# Reshaping an antibody interface against a DUF2783 protein

The target is a DUF2783 domain-containing protein from Hyphomicrobiales.

Target sequence: MQTTIRNPVSPDQLTLLQQVFDETCAQHQIDKASPDGEALAIILVHSLQKGLGDREKLEALAQILAENR

Starting antibody Fv, with heavy (HC) and light (LC) chains each numbered sequentially: VH: EVQLVQSGAEVKKPGESLKISCKGSGYSSNILWIGWVRQMPGKGLEWMGIINPLVDFTRYSPSFQGQVTISADKSITTAYLQWSSLKASDTAMYYCARIRRLGITGYPDLWGQGTLVTVSS VL: DIVMTQTPLSSPVTLGQPASISCRSSQSLLHSDGKNYLSWLQQRPGQPPRLLIYEASNRFSGVPDRFSGSGAGTDFTLKISRVEAEDVGVYYCMQGYSAPPTFGGGTKVEIK

In silico complex, binder last:
Amino acid sequence: MQTTIRNPVSPDQLTLLQQVFDETCAQHQIDKASPDGEALAIILVHSLQKGLGDREKLEALAQILAENR
Amino acid sequence: EVQLVQSGAEVKKPGESLKISCKGSGYSSNILWIGWVRQMPGKGLEWMGIINPLVDFTRYSPSFQGQVTISADKSITTAYLQWSSLKASDTAMYYCARIRRLGITGYPDLWGQGTLVTVSS
Amino acid sequence: DIVMTQTPLSSPVTLGQPASISCRSSQSLLHSDGKNYLSWLQQRPGQPPRLLIYEASNRFSGVPDRFSGSGAGTDFTLKISRVEAEDVGVYYCMQGYSAPPTFGGGTKVEIK
């Protein structure tokens, strides 16, 4: 992940975020090093920090973001 | 047809508050990122900040941090730009724009019509 | 912030003749994905800006083919092959490489 984390994120949450990020990038052919990849990572970290820690909700959010880029 | 429709022109006095709006219309379900741009009379364009209403993610350009508030109402696809206390130097045209890609980096492919704000004694 | 420098400040042109606008960034806009995150905007008198070119050289939908963008890294050019009366206005380059995005100072194109 290429974003600065401002609030604590647990190791389990980081693992979940990494899995969702990796899966979404592969599925939508997003280069992780591209501006789209960086932006997706920042938004997912932000969402985790605001309490969106459920895999299904995080996956749904990532899909919406990737599909509407 | 997707459009960004901004609230009307404002004439205000220094010290007054103001909130202007930018609403997506038409088939606007794909508007995820709205940016605000200031254009002072006879001057160029300046990014003020961006918002993703879906996740309530806001980022300000440094010179505007603490000077304005950018907010949104995701239920009606509307972004807002707000001043708590206007100054004469806030007299400008204000545009909103949809930013393509994921919004933090990208390009503004759809623009609102502008909101003229005049602040004078 | 990435500083964007445009030249010339003003470009008076004869109707039907070409115009060329230069934009230089304080750092490379070439991303690891091979794309240059540079856009060109047009603002006609009394109108909001509109997108002309994205990713340095891609014409946006509905933009006439007399507009073309070129360049890479830190040096970019917008060309109008034959200036028409409707092309009068101010042209801005904009970097979309890193937040916050930044604009060039603008180039006024006018008919002489």

All structures and binding effects described here are computed, not measured.

## CDR-H3 and CDR-L1 around target P35 and D36

Due to HC R101->N, the predicted interaction is undermined. In the starting design, this CDR-H3 arginine lies against target D36 and forms a salt bridge with it. Asparagine is shorter and uncharged, so lost reach and charge are plausible causes, although the mutant cannot be placed reliably on the target. The starting design remains the running best.

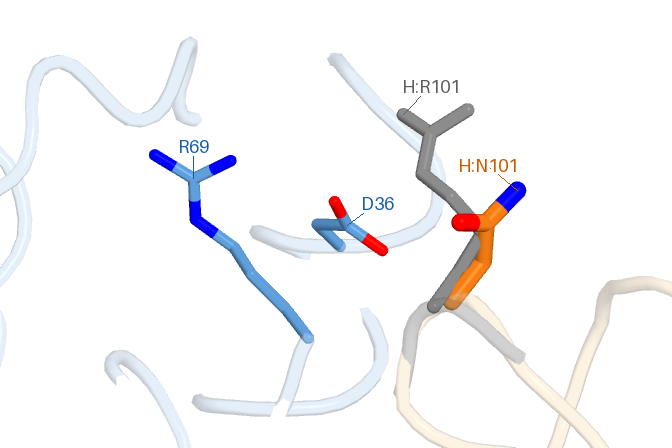
HC R101->N is shown beside target D36 and R69, with the old side chain in gray, the new one in orange and target residues in blue. Dashes in these pictures mark polar contacts in a single prediction; a bond that most other predictions lack is treated as absent in the text.

For LC D33->M, the computed call is no real difference. The CDR-L1 aspartate touches target S34, whereas methionine reaches target D31, and HC F57 picks up a contact with target I43. Trading one loop contact for another seems to bring no net advantage, and the replacement is not kept.

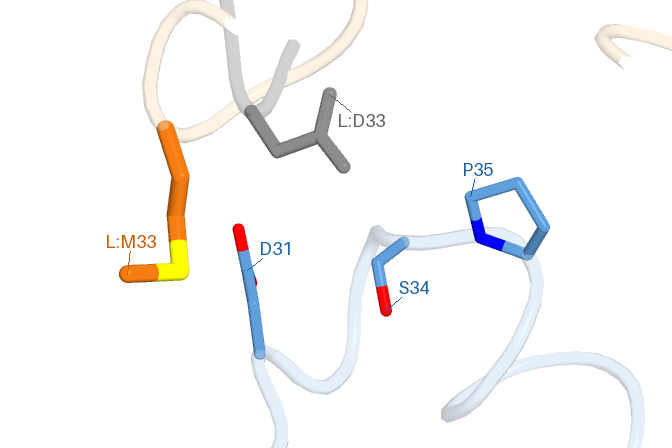
LC D33->M is shown with target D31, S34 and P35.

Predicted affinity after HC L102->I + HC I104->T is reduced. HC L102 rests against target D36, A39, L65 and R69, while HC I104 only grazes target A39. The pair moves a branch closer to the backbone at 102 and adds a hydroxyl at 104. With no dependable model of the complex, neither change can be singled out, and both are dropped.

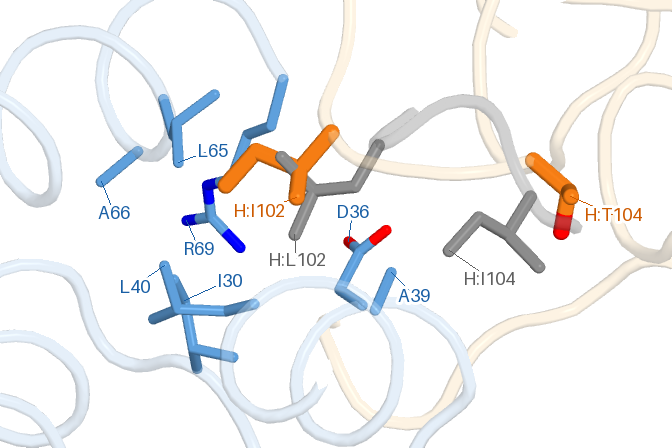
HC L102->I + HC I104->T appears among target residues including D36, A39, L40, L65 and R69.

Mutant HC I104->V + LC H31->M has lower modelled affinity than the running best. HC I104 makes only marginal contact, but LC H31 hydrogen-bonds to the backbone of target A33 and leans on target S34 and P35. Methionine cannot reproduce that polar ring, which may matter. However, the mutant's placement is uncertain, and the valine could also contribute.

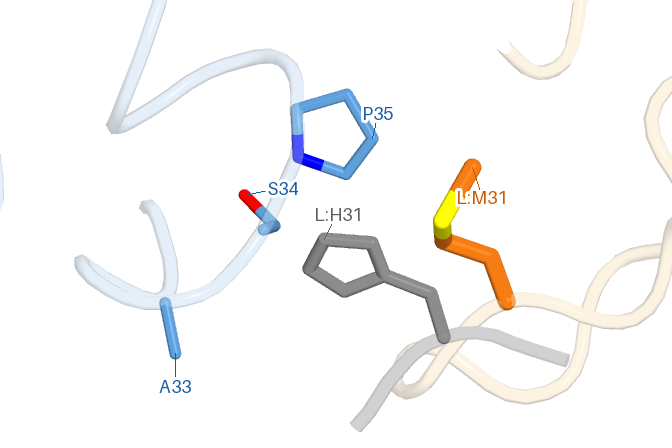
LC H31->M is shown with target A33, S34 and P35.

For binding to the target, HC L102->G is predicted to be highly beneficial. The leucine's contacts with target D36, A39, L65 and R69 give way to a backbone hydrogen bond with target D36, and HC F57 gains contact with target I43. Glycine has no side chain and allows unusual backbone angles, so it may let CDR-H3 settle more comfortably against the target. A side chain can touch many residues and still be a poor fit. This mutant becomes the running best.

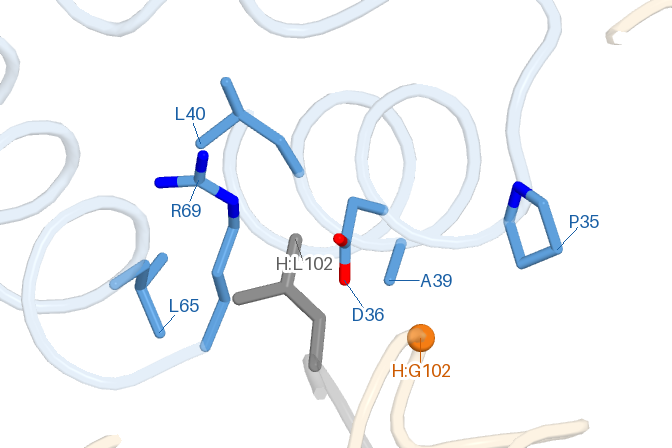
HC L102->G is shown with target P35, D36, A39, L40, L65 and R69.

## The target's helices and the neighbouring loop

Mutant HC N30->S + HC F57->I is classed by prediction as strongly affinity-lowering. HC N30 scarcely reaches target N68, whereas HC F57, in CDR-H2, spreads across target I42, I43 and H46. A flat aromatic ring may cover this helical patch better than isoleucine can. That reading is tentative, since the replacements come together and yield no trustworthy bound structure.

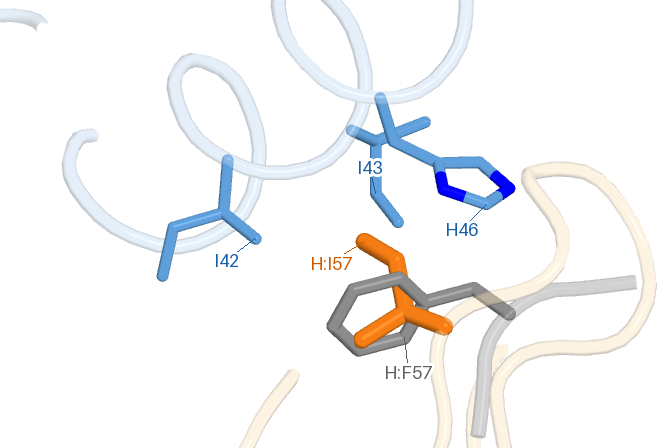
HC F57->I is overlaid on the earlier design's pose, next to target I42, I43 and H46.

Due to HC G102->L + HC I104->L, the modelled interaction is severely undermined. The restored leucine keeps the backbone hydrogen bond to target D36 and touches target D36, A39, L40, L65 and R69. HC 104 meets target I42 before and after, and HC R101 gains a salt bridge with target D36. These contacts do not explain the loss, but the earlier glycine result suggests that bulk at HC 102 is costly.

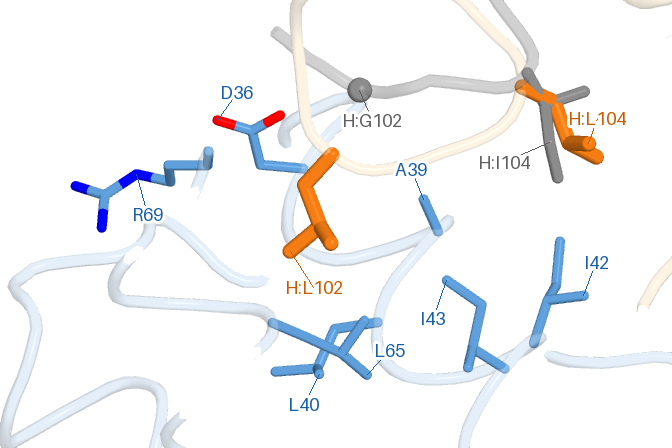
HC G102->L + HC I104->L appears among target residues including D36, A39, L40, I42, L65 and R69.

For HC L32->F + LC D33->I, the call is worse predicted binding. In CDR-H1, leucine contacts target L65 and N68, while phenylalanine retains only N68. On the light chain, isoleucine keeps target S34 and adds target D31. Either the lost hydrophobic contact or a greasy side chain beside a polar loop could be responsible.

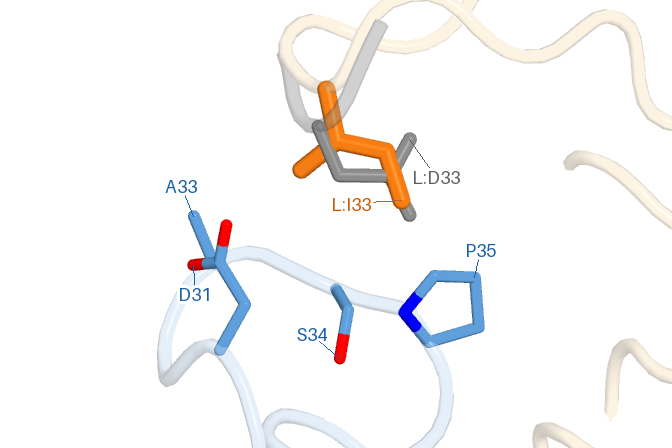
LC D33->I is shown with target D31, A33, S34 and P35.

Expected affinity after LC Y37->F is reduced. Both rings sit against target P35, a common arrangement between an aromatic residue and proline, so the contacts offer no explanation. Only the hydroxyl is removed, and it may help to position the ring or support the surrounding antibody loops. Tyrosine stays.

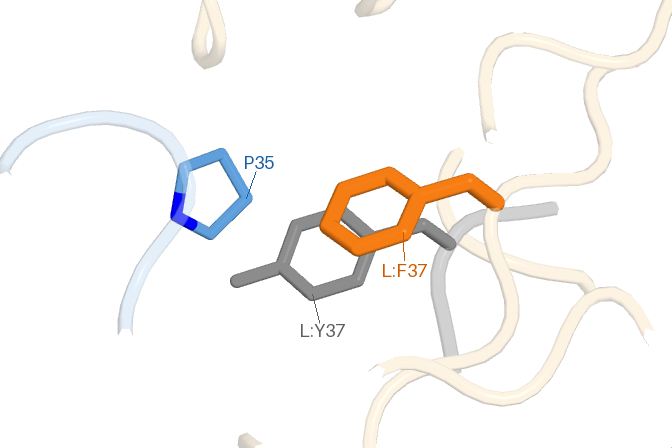
LC Y37->F is shown beside target P35.

Mutant HC S29->F + HC I104->L has far higher computed affinity than the running best. HC S29 brushes target N68, and the phenylalanine makes no lasting target contact. Leucine at HC 104 keeps target I42 and adds target E38. Elsewhere, HC I31 takes over target L65 and N68 from HC L32, HC W33 gains target A39, and HC V55 loses its backbone hydrogen bond to target H46.

The phenylalanine may rearrange CDR-H1, and the leucine may fit the helix better, but neither is tested alone. HC I104->L also appears in the poorly faring pair with HC G102->L, which shows how little a pair reveals about one member. Both new replacements join HC G102 in the running best.

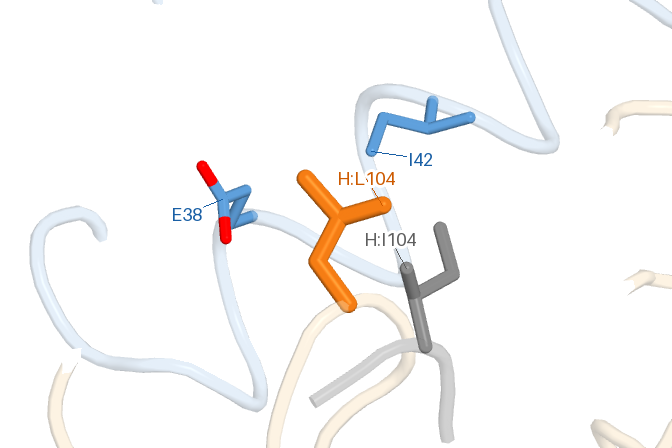
HC I104->L is shown with target E38 and I42.

## Contacts near target D31 and the target's C-terminal end

For binding to the target, LC S32->G is predicted to be inconsequential. Serine hydrogen-bonds to target D31, and glycine has no persistent contact. Such a bond may be worth little when water can satisfy both partners instead. The running best keeps its serine.

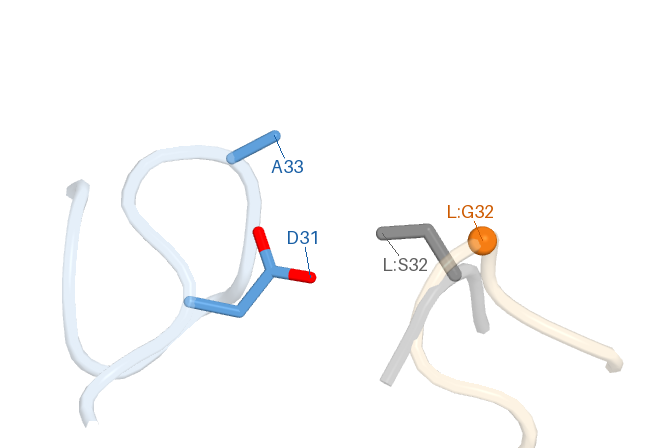
LC S32->G is shown with target D31 and A33.

Mutant HC G102->I is predicted to be sharply affinity-lowering. Glycine bonds through its backbone to target D36, while the isoleucine mutant has no well-defined binding position. Isoleucine adds bulk and restricts the backbone. Together with the leucine results, this single replacement suggests that the site needs a very small or very flexible residue.

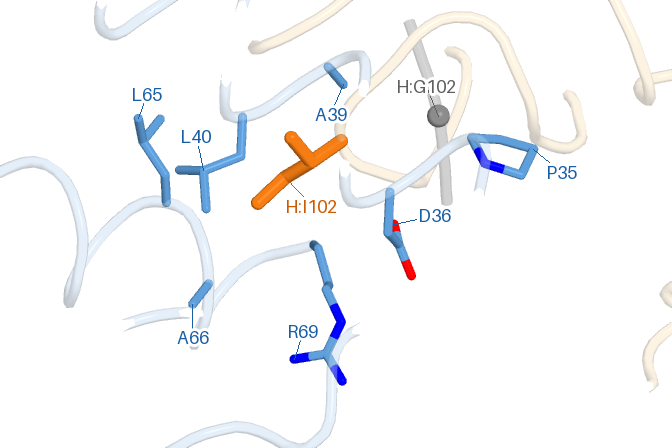
HC G102->I is overlaid on the earlier design's pose, among target residues including D36, A39, L40, L65 and R69.

Due to HC R101->D + LC H31->S, the computed interaction is greatly weakened. HC R101 now touches target D36 and R69 and shares a backbone-to-backbone hydrogen bond with the latter, despite their like charges. Aspartate might seem a better partner for target R69, but it would also bring negative charge near target D36. Serine, meanwhile, removes the ring that rests on target S34 and P35. No reliable complex emerges, and either replacement could do the damage.

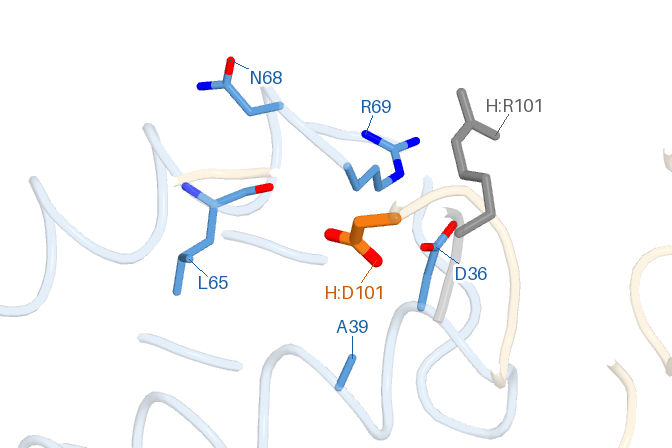
HC R101->D is overlaid on the earlier design's pose, with target D36, A39, L65, N68 and R69.

For HC I31->F, the call is much worse modelled binding. Isoleucine nestles against target L65 and N68. Phenylalanine keeps target L65, loses N68 and reaches target L61 and I64. Wider hydrophobic contact does not account for a decline, but the larger ring may push CDR-H1 out of a favorable position along this helix.

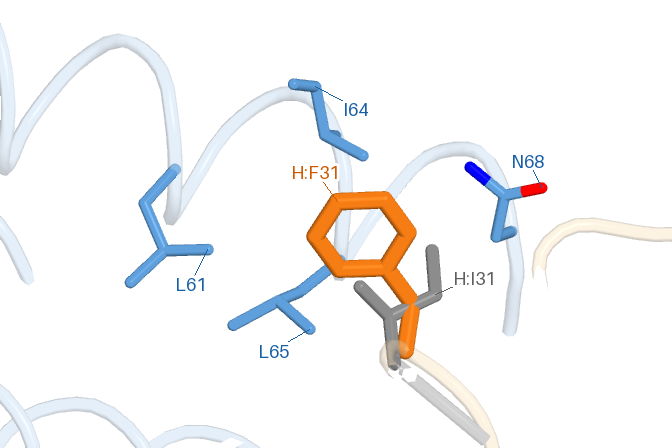
HC I31->F is shown with target L61, I64, L65 and N68.

## The rim beside target P35

Predicted affinity after HC T105->L + LC S32->Y is greatly reduced. The threonine only skims target P35, and the serine hydrogen-bonds to target D31. Since glycine at LC 32 gives up that bond with little effect, added bulk at one or both positions is a likelier cause. The mutant's structure is too uncertain to confirm crowding.

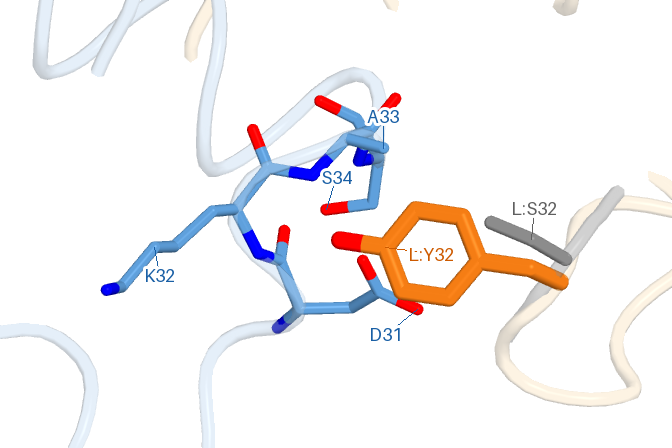
LC S32->Y is overlaid on the earlier design's pose, beside target D31, K32, A33 and S34.

Mutant HC T105->G has lower expected affinity than the running best. A faint contact with target P35 disappears, which seems too little to explain the result. Threonine may help hold CDR-H3 in shape, so the flexibility that appears to suit HC 102 could be a liability here. The replacement is not kept.

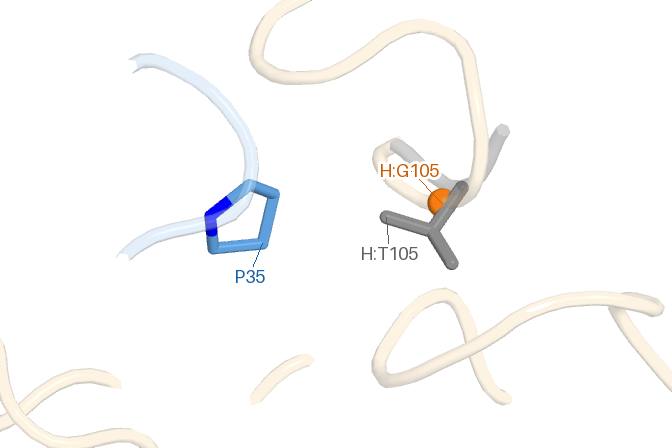
HC T105->G is shown beside target P35.

## The interface as a whole

The overall best design carries HC S29->F + HC L102->G + HC I104->L. It is predicted to bind far better than the starting design, and its interface is modelled with confidence.

Final sequence: VH: EVQLVQSGAEVKKPGESLKISCKGSGYSFNILWIGWVRQMPGKGLEWMGIINPLVDFTRYSPSFQGQVTISADKSITTAYLQWSSLKASDTAMYYCARIRRGGLTGYPDLWGQGTLVTVSS VL: DIVMTQTPLSSPVTLGQPASISCRSSQSLLHSDGKNYLSWLQQRPGQPPRLLIYEASNRFSGVPDRFSGSGAGTDFTLKISRVEAEDVGVYYCMQGYSAPPTFGGGTKVEIK

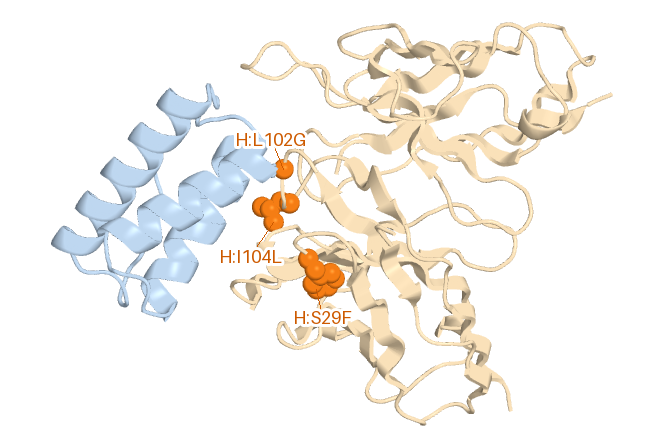
The whole final complex is shown with the target in pale blue, the binder in pale orange and side chains that differ from the start as orange spheres.

The predictions favor a binder that lays hydrophobic side chains along the target's helices. HC W33, V55, F57 and L104 cover the face around target I42, I43 and H46, while HC L54 meets target L61 and HC I31 meets target L65 and N68. At HC 31, isoleucine is preferred to a larger aromatic ring. HC F29 and L104 are favored as a pair, with their separate contributions unknown.

Near target D36 and R69, the models favor hydrogen bonds involving backbone atoms, made by HC R100, R101 and G102. Glycine at HC 102 is the clearest preference, and arginine at HC 101 and threonine at HC 105 fare better than the alternatives tried. Around target P35, the predictions favor tyrosine at LC 37 and, less certainly, histidine at LC 31. LC 32 tolerates glycine and LC 33 tolerates methionine.

The predictions argue against leucine or isoleucine at HC 102, phenylalanine at HC 31, asparagine at HC 101, glycine at HC 105 and loss of the LC Y37 hydroxyl. Paired replacements also suggest caution about an acid at HC 101, removing the ring at HC 57, and adding bulk at HC 105 or LC 32.